Engineer: The target is small ribosomal subunit protein bS6c: MKQILKTNSYESMVILSSQCTETELKTIALSYAKQLKKLGASDISVISRGRRDFAYPAKNSKTGYFVEMYFNCSPQILPNYETKLKLDKNVIRSLITNLKKN

The starting design is an 83-residue minibinder: NEKKKEEARLILSMMKALLEVFKEKKEEAKRKGLDKKEIERTAKSYEKVLKEMMKEYLENAGDDKELLKEGKEFAKEIKKEFQ

Predicted structure:
């Protein structure tokens, strides 16, 4: 079966739990890059926006680690990727932006 | 209750962090000369998420005067940033 799918450029912002060490966060980010590649994404890059304190209120502060994933893929794989993010207990919140229709 | 108020405070803090990330991305786009349509699509995505989080915030804030005031002030900041 020949699959010729139109691809778009996406950004996925993923906010990861403060309970992860930096090494664990890097591993999680790489695992998502591998999953995106397995789903058919290309031109994958990962950029850390760093750890940011949710310092309000200070006594129960939580932090999040903001990771940007850039990739090209068919829109049809996004529901699978989004489901994986929603099921991951380490993911506090995520969003996906369609940066460019190719 | 107090658990909902704590959740509201966390949501607001996340919204503020997310807005700051967007501002950073916008400045980077200006420096790199990136396509204005790409910036507009990013802005629409961030605005949508922030508005969804504001609704969640307000649900958790309930009738708390201070949380409602903080939400109103941040809503002005969202409006200013995204016109």
């Amino acid at each position: 079966m020949k699959q010729i799918l139109k691809t778009n450029s996406y950004e996925s912002m993923v906010i990861l739990s403060s309970q992860c060490t930096e090494t664990e966060l890097k591993t999680i980010a790489l695992s998502y890059a591998k999953q995106l590649k397995k789903l058919g994404a290309s031109d994958i890059s990962v950029i850390s926006r760093g750890r940011r304190d949710f310092a309000y209120p200070a006594k129960n502060s939580k932090t999040g680690y903001f990771v940007e994933m850039y990739f090209n893929c068919s829109p049809q794989i996004l529901p699978n990727y989004e489901t994986k993010l929603k099921l991951d207990k380490n993911v506090i919140r995520s969003l996906i932006t369609n940066l460019k229709k190719n | 209750n107090e658990k909902k108020k704590e959740e509201a405070r966390l949501i607001l803090s996340m919204m503020k962090a997310l807005l700051e990330v967007f501002k950073e991305k916008k400045e980077e786009a200006k420096r790199k000369g990136l396509d204005k349509k790409e910036i507009e699509r990013t802005a629409k995505s961030y605005e949508k998420v922030l508005k969804e989080m504001m609704k969640e915030y307000l649900e958790n804030a309930g009738d708390d005067k201070e949380l409602l005031k903080e939400g109103k002030e941040f809503a002005k900041e969202i409006k200013k940033e995204f016109q």

How does it sit?

Analyst: All structures and binding effects here come from a prediction model, not from laboratory measurement. The binder's first helix lies against the target's Phe54 and Tyr56 loop and reaches charged strand residues, including Arg49 and Arg52. Its second helix follows the target strand running through Leu95, Thr97 and Leu99.

Engineer: The first round puts alanine in place of Ser45 and isoleucine in place of Val49, in the second helix. Ser45 hydrogen-bonds to the target's Thr97 and Ile96 backbone, while Val49 rests on target Leu95. What happens?

Analyst: Predicted binding is weaker, so the starting design remains the current lead. Alanine still touches Thr97 but loses those hydrogen bonds, and isoleucine only grazes Leu95. Either loss could be responsible.

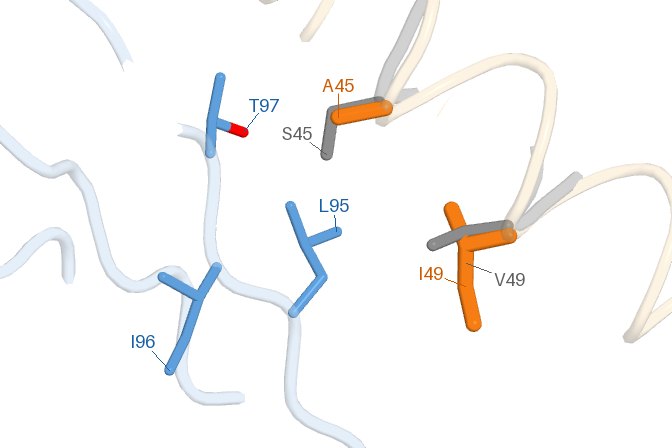
Alanine replaces Ser45 and isoleucine replaces Val49 near target Leu95, Ile96 and Thr97, with old side chains gray, new ones orange and target residues blue. Throughout, dashed lines are the polar contacts of just the one model drawn; only those that persist from model to model count as bonds in the text.

Engineer: What about arginine in place of Thr42, which only brushes target Thr97 and Leu99?

Analyst: That ranks higher and becomes the current lead. Arg42 lies against both residues and hydrogen-bonds to the Leu99 backbone. Its longer reach probably explains the gain, which comes even though binder Ser45 loses its bond to target Ile96.

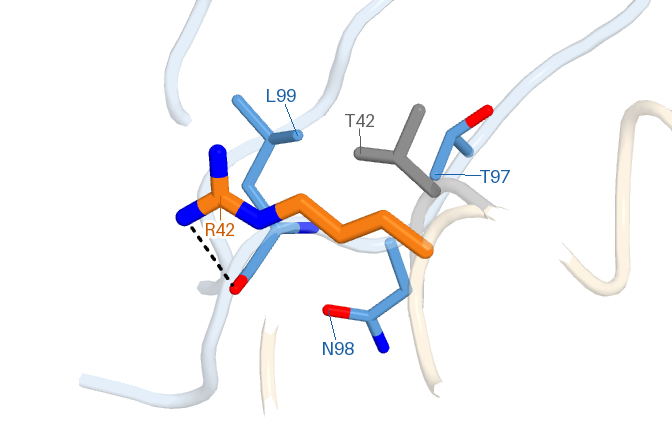
Arginine replaces Thr42 near target Thr97, Asn98 and Leu99.

Engineer: Next come glycine in place of Leu10 and asparagine in place of Arg41. Leu10 contacts target Phe54 and Lys62, and Arg41 hydrogen-bonds to the target backbone at Asn98 and Leu99.

Analyst: Predicted binding is improved, and both replacements carry forward. Gly10 skims the target loop from Tyr56 to Ala58, while Asn41 keeps the Leu99 bond and nestles against that residue. Binder Ser13 gains a bond to the Tyr56 backbone, and binder Met14 reaches target Ile15 and Arg93. Removing leucine's bulk may let the first helix settle closer, though neither replacement is isolated.

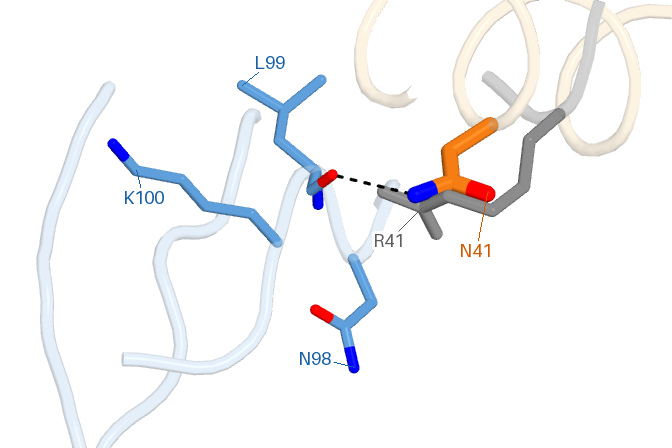
Asparagine replaces Arg41 near target Asn98, Leu99 and Lys100.

Engineer: And leucine in place of Arg9, with arginine in place of Lys37? Arg9 leans on target Tyr56, and Lys37 hardly reaches target Leu99.

Analyst: Predicted binding is essentially unchanged, so neither is kept. Leucine still meets Tyr56, and arginine remains marginal at Leu99, which may explain the tie.

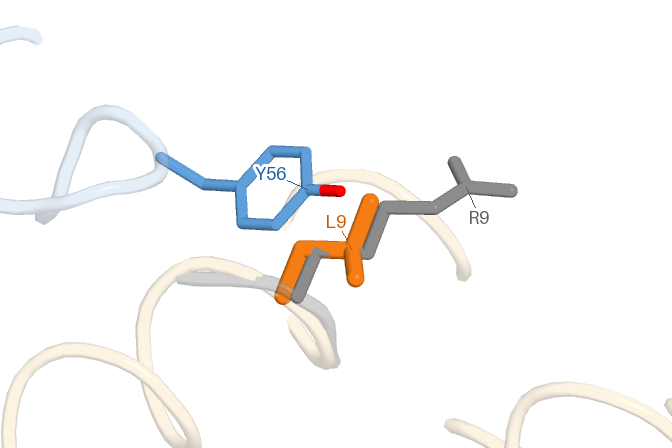
Leucine replaces Arg9 beside target Tyr56.

Engineer: Now take valine in place of Gly10, which skims the target loop, and serine in place of Glu28, which forms a salt bridge with target Arg49.

Analyst: This design is predicted to bind worse, and the current lead stays. Val10 brushes only Tyr56, Ser28 has no lasting contact, and binder Lys25 loses its hydrogen bond to target Tyr70. Crowding at the loop, the missing salt bridge, or both could account for it.

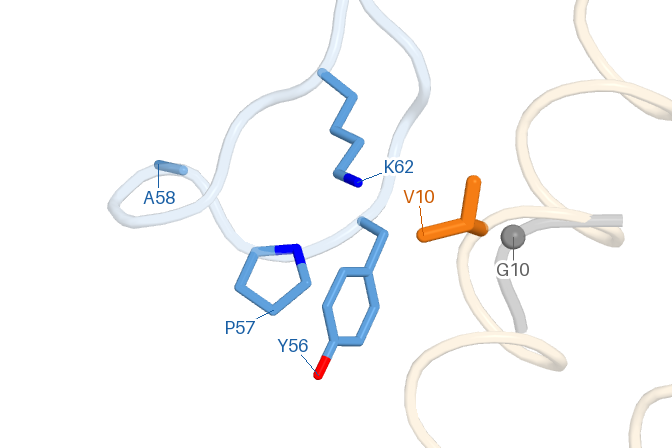
Valine replaces Gly10 near target Tyr56, Pro57, Ala58 and Lys62.

Engineer: How does histidine in place of Ser13 fare? The serine touches target Phe54 and Tyr56 and hydrogen-bonds to the latter's backbone.

Analyst: It ranks about level and is not adopted. Histidine also contacts target Ala55 and moves the backbone bond there, apparently an even trade.

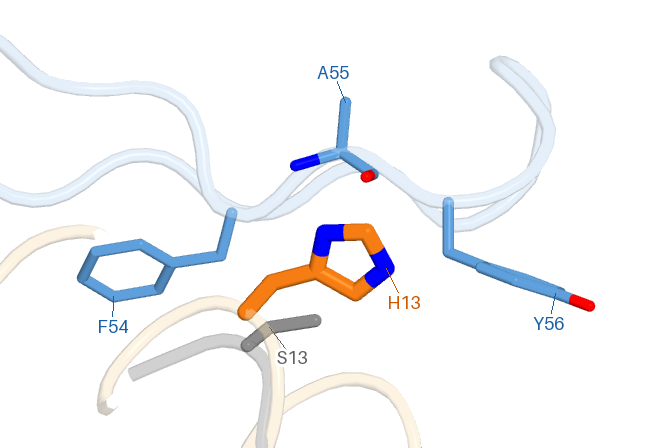
Histidine replaces Ser13 near target Phe54, Ala55 and Tyr56.

Engineer: What of methionine in place of Val49, against target Leu95?

Analyst: By the model, it is about as likely to bind, so valine stays. Methionine also sits on Leu95, and binder Leu18 picks up target Ile15, but the extra length seems to offer no advantage.

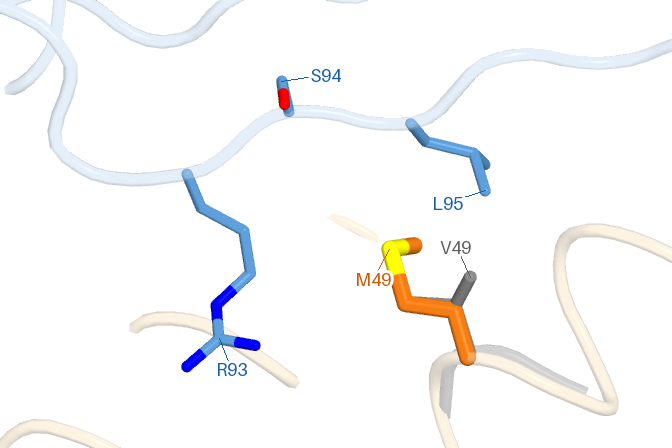
Methionine replaces Val49 near target Arg93, Ser94 and Leu95.

Engineer: This round has glutamine in place of Glu24 and aspartate in place of Glu38. Glu24 forms a salt bridge with target Arg52. Glu38 forms one with target Lys100 and lies against both it and Leu99.

Analyst: Predicted binding is reduced, and both are dropped. Gln24 hydrogen-bonds to Arg52 without the charge pairing. The shorter Asp38 keeps Leu99 but loses Lys100 altogether. Either change might contribute.

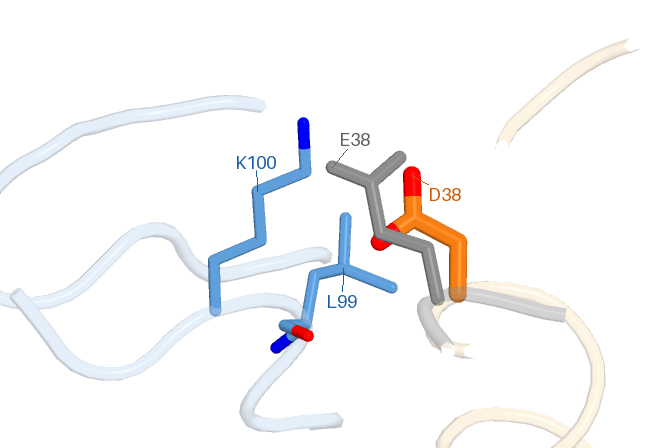
Aspartate replaces Glu38 near target Leu99 and Lys100.

Engineer: Consider isoleucine in place of Glu38, at target Leu99 and Lys100, with threonine in place of Val49, at target Leu95.

Analyst: Predicted binding is stronger, making this the current lead. Ile38 gives up the salt bridge but stays against both residues, and Thr49 keeps Leu95. A nonpolar side chain may suit leucine and the hydrocarbon stem of lysine, although threonine could share the credit. The Lys100 salt bridge appears dispensable.

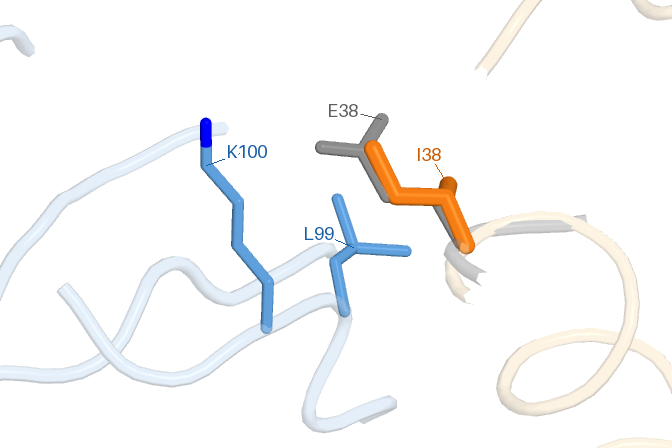
Isoleucine replaces Glu38 near target Leu99 and Lys100.

Engineer: What about glutamate in place of both Ser13 and Met14? Ser13 holds the target loop, and Met14 touches target Phe54, Ile92 and Arg93.

Analyst: The ranking hardly moves, and neither is retained. Glu13 contacts target Phe54 through Tyr56 and bonds to the Ala55 backbone. Glu14 leaves Phe54, touches target Ala58 and Ile92, and forms a salt bridge with Arg93. Binder Glu20 also pairs with target Arg52. New charge pairs may offset the lost nonpolar contact.

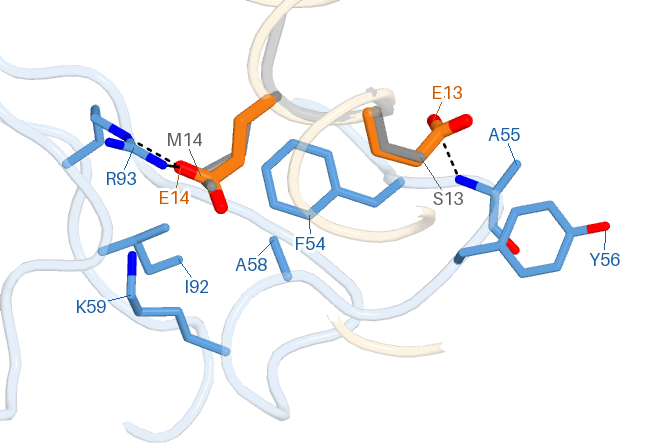
Glutamates replace Ser13 and Met14 near target Phe54, Ala55, Tyr56, Ala58, Ile92 and Arg93.

Engineer: And methionine in place of Tyr46, which rests on target Leu95?

Analyst: Predicted binding is about the same, so tyrosine remains. Methionine only grazes Leu95, and binder Lys25 loses its bond to target Tyr70 while settling against target Glu68. The contacts do not explain why the losses are tolerated.

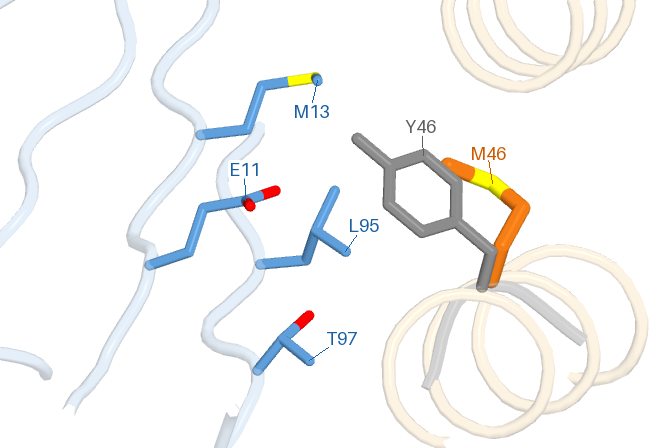
Methionine replaces Tyr46 near target Glu11, Met13, Leu95 and Thr97.

Engineer: Next is glutamate in place of Ser13, on the target loop, with aspartate in place of Glu20, which has no regular target partner.

Analyst: It ranks alongside the current lead, which stays. Glu13 again bonds to the target's Ala55 backbone, while Asp20 just brushes target Arg52, probably too lightly to matter.

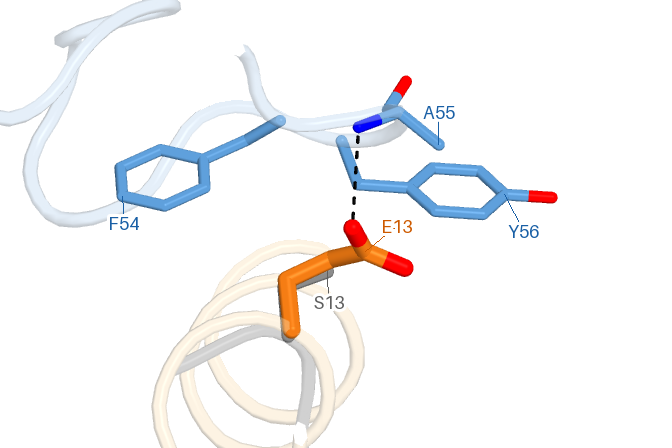
Glutamate replaces Ser13 near target Phe54, Ala55 and Tyr56.

Engineer: What does glutamate in place of Ser13 do alone, where serine meets target Phe54 and Tyr56?

Analyst: It leaves predicted binding unchanged and is not kept. The backbone bond moves to target Ala55, and binder Ala17 shifts from target Phe54 to Phe66. As with histidine, the loop seems to accept different polar partners.

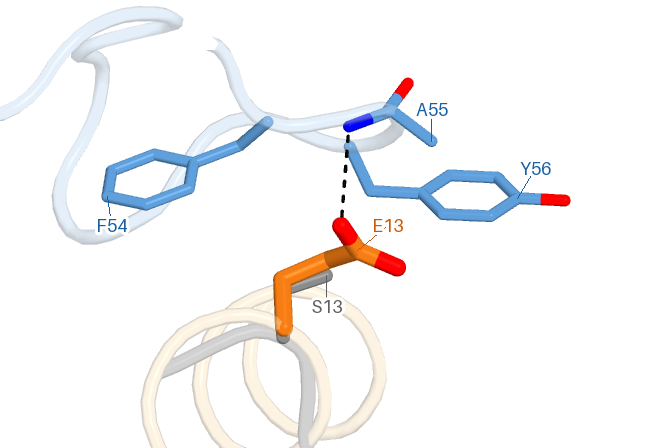
Glutamate replaces Ser13 beside target Phe54, Ala55 and Tyr56.

Engineer: Take serine in place of Ala17 and leucine in place of Lys25. Ala17 touches target Phe54. Lys25 forms salt bridges with target Glu11 and Glu68, bonds to Tyr70, and lies against the similarly charged Arg49.

Analyst: The pair is predicted to bind about equally well and is set aside. Ser17 touches target Phe54 and Phe66, while Leu25 keeps only the Arg49 contact. Relief from charge repulsion, or serine's added contact, might balance the lost polar bonds.

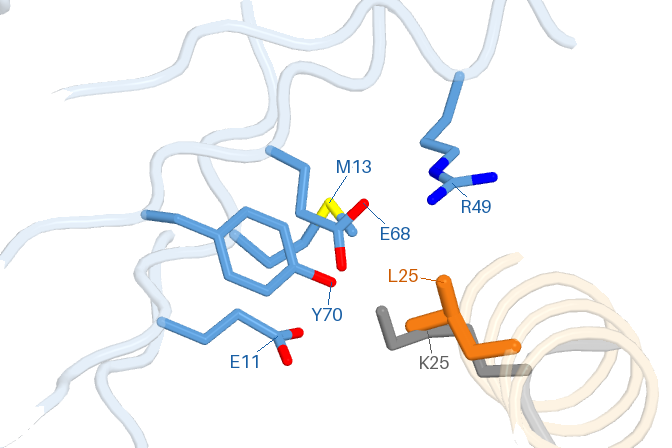
Leucine replaces Lys25 near target Glu11, Met13, Arg49, Glu68 and Tyr70.

Engineer: How about asparagine in place of Ser45, the hydrogen-bond partner of target Thr97 and the Ile96 backbone?

Analyst: Predicted binding holds steady, and serine stays. Asparagine preserves both bonds, which suggests that either small polar side chain can serve here.

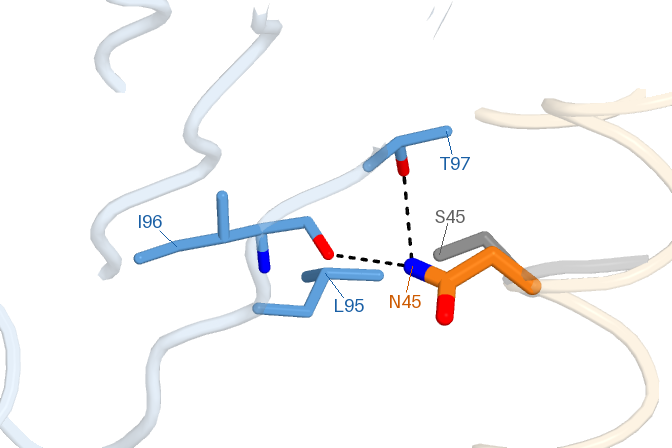
Asparagine replaces Ser45 near target Leu95, Ile96 and Thr97.

Engineer: And leucine in place of Val21, with valine in place of Asn41? Val21 contacts target Arg52 and Phe66, while Asn41 touches target Leu99 and bonds to its backbone.

Analyst: The design ranks about the same, so neither carries forward. Leu21 keeps Phe66 and trades Arg52 for target Met13 and Arg49. Val41 touches Leu99 without the bond, and binder Ser45 loses its bond to target Ile96. Broader nonpolar contact may compensate.

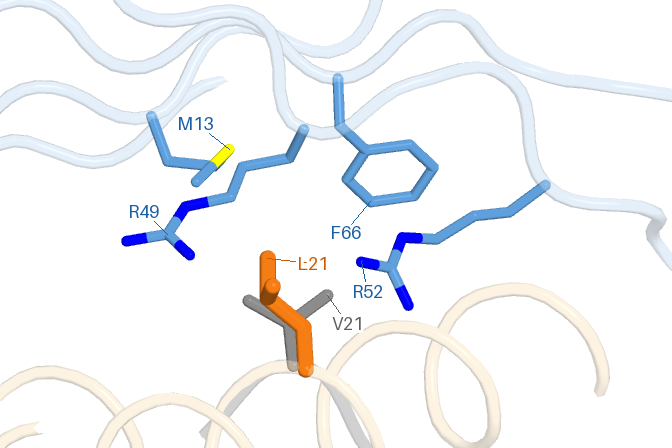
Leucine replaces Val21 near target Met13, Arg49, Arg52 and Phe66.

Engineer: Which design is best overall?

Analyst: The one carrying Gly10, Ile38, Asn41, Arg42 and Thr49, which ranks far higher than the start and has a confidently predicted interface: NEKKKEEARGILSMMKALLEVFKEKKEEAKRKGLDKKIIENRAKSYEKTLKEMMKEYLENAGDDKELLKEGKEFAKEIKKEFQ

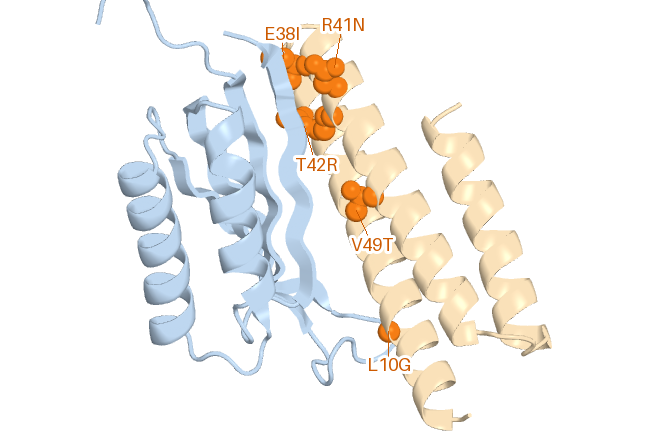
The final complex shows the target in pale blue and the binder in pale orange, with side chains that differ from the start as orange spheres.

Engineer: What does this target want from a binder?

Analyst: On the first helix, the predictions favor little bulk at position 10, a polar group at 13 for the target loop's backbone, and Met14 and Ala17 against target Phe54, though those two tolerate alternatives. Nonpolar position 21 covers target Phe66, while Glu24 and Glu28 pair with target Arg52 and Arg49. Binder Lys25 appears replaceable despite its salt bridges.

On the second helix, the clearest predicted gain is arginine at 42, which in the final design pairs with target Glu11. The predictions also favor isoleucine at 38 against target Leu99 and Lys100, a compact residue at 41, and a hydrogen-bonding side chain at 45. Positions 46 and 49 cover target Leu95 with some latitude, and binder Met53 and Glu56 engage target Arg93.

The predictions argue against adding bulk at 10, removing the acids at 24 or 28, shortening 38 to aspartate, or combining alanine at 45 with isoleucine at 49. Each caution comes from paired replacements, so individual blame remains uncertain.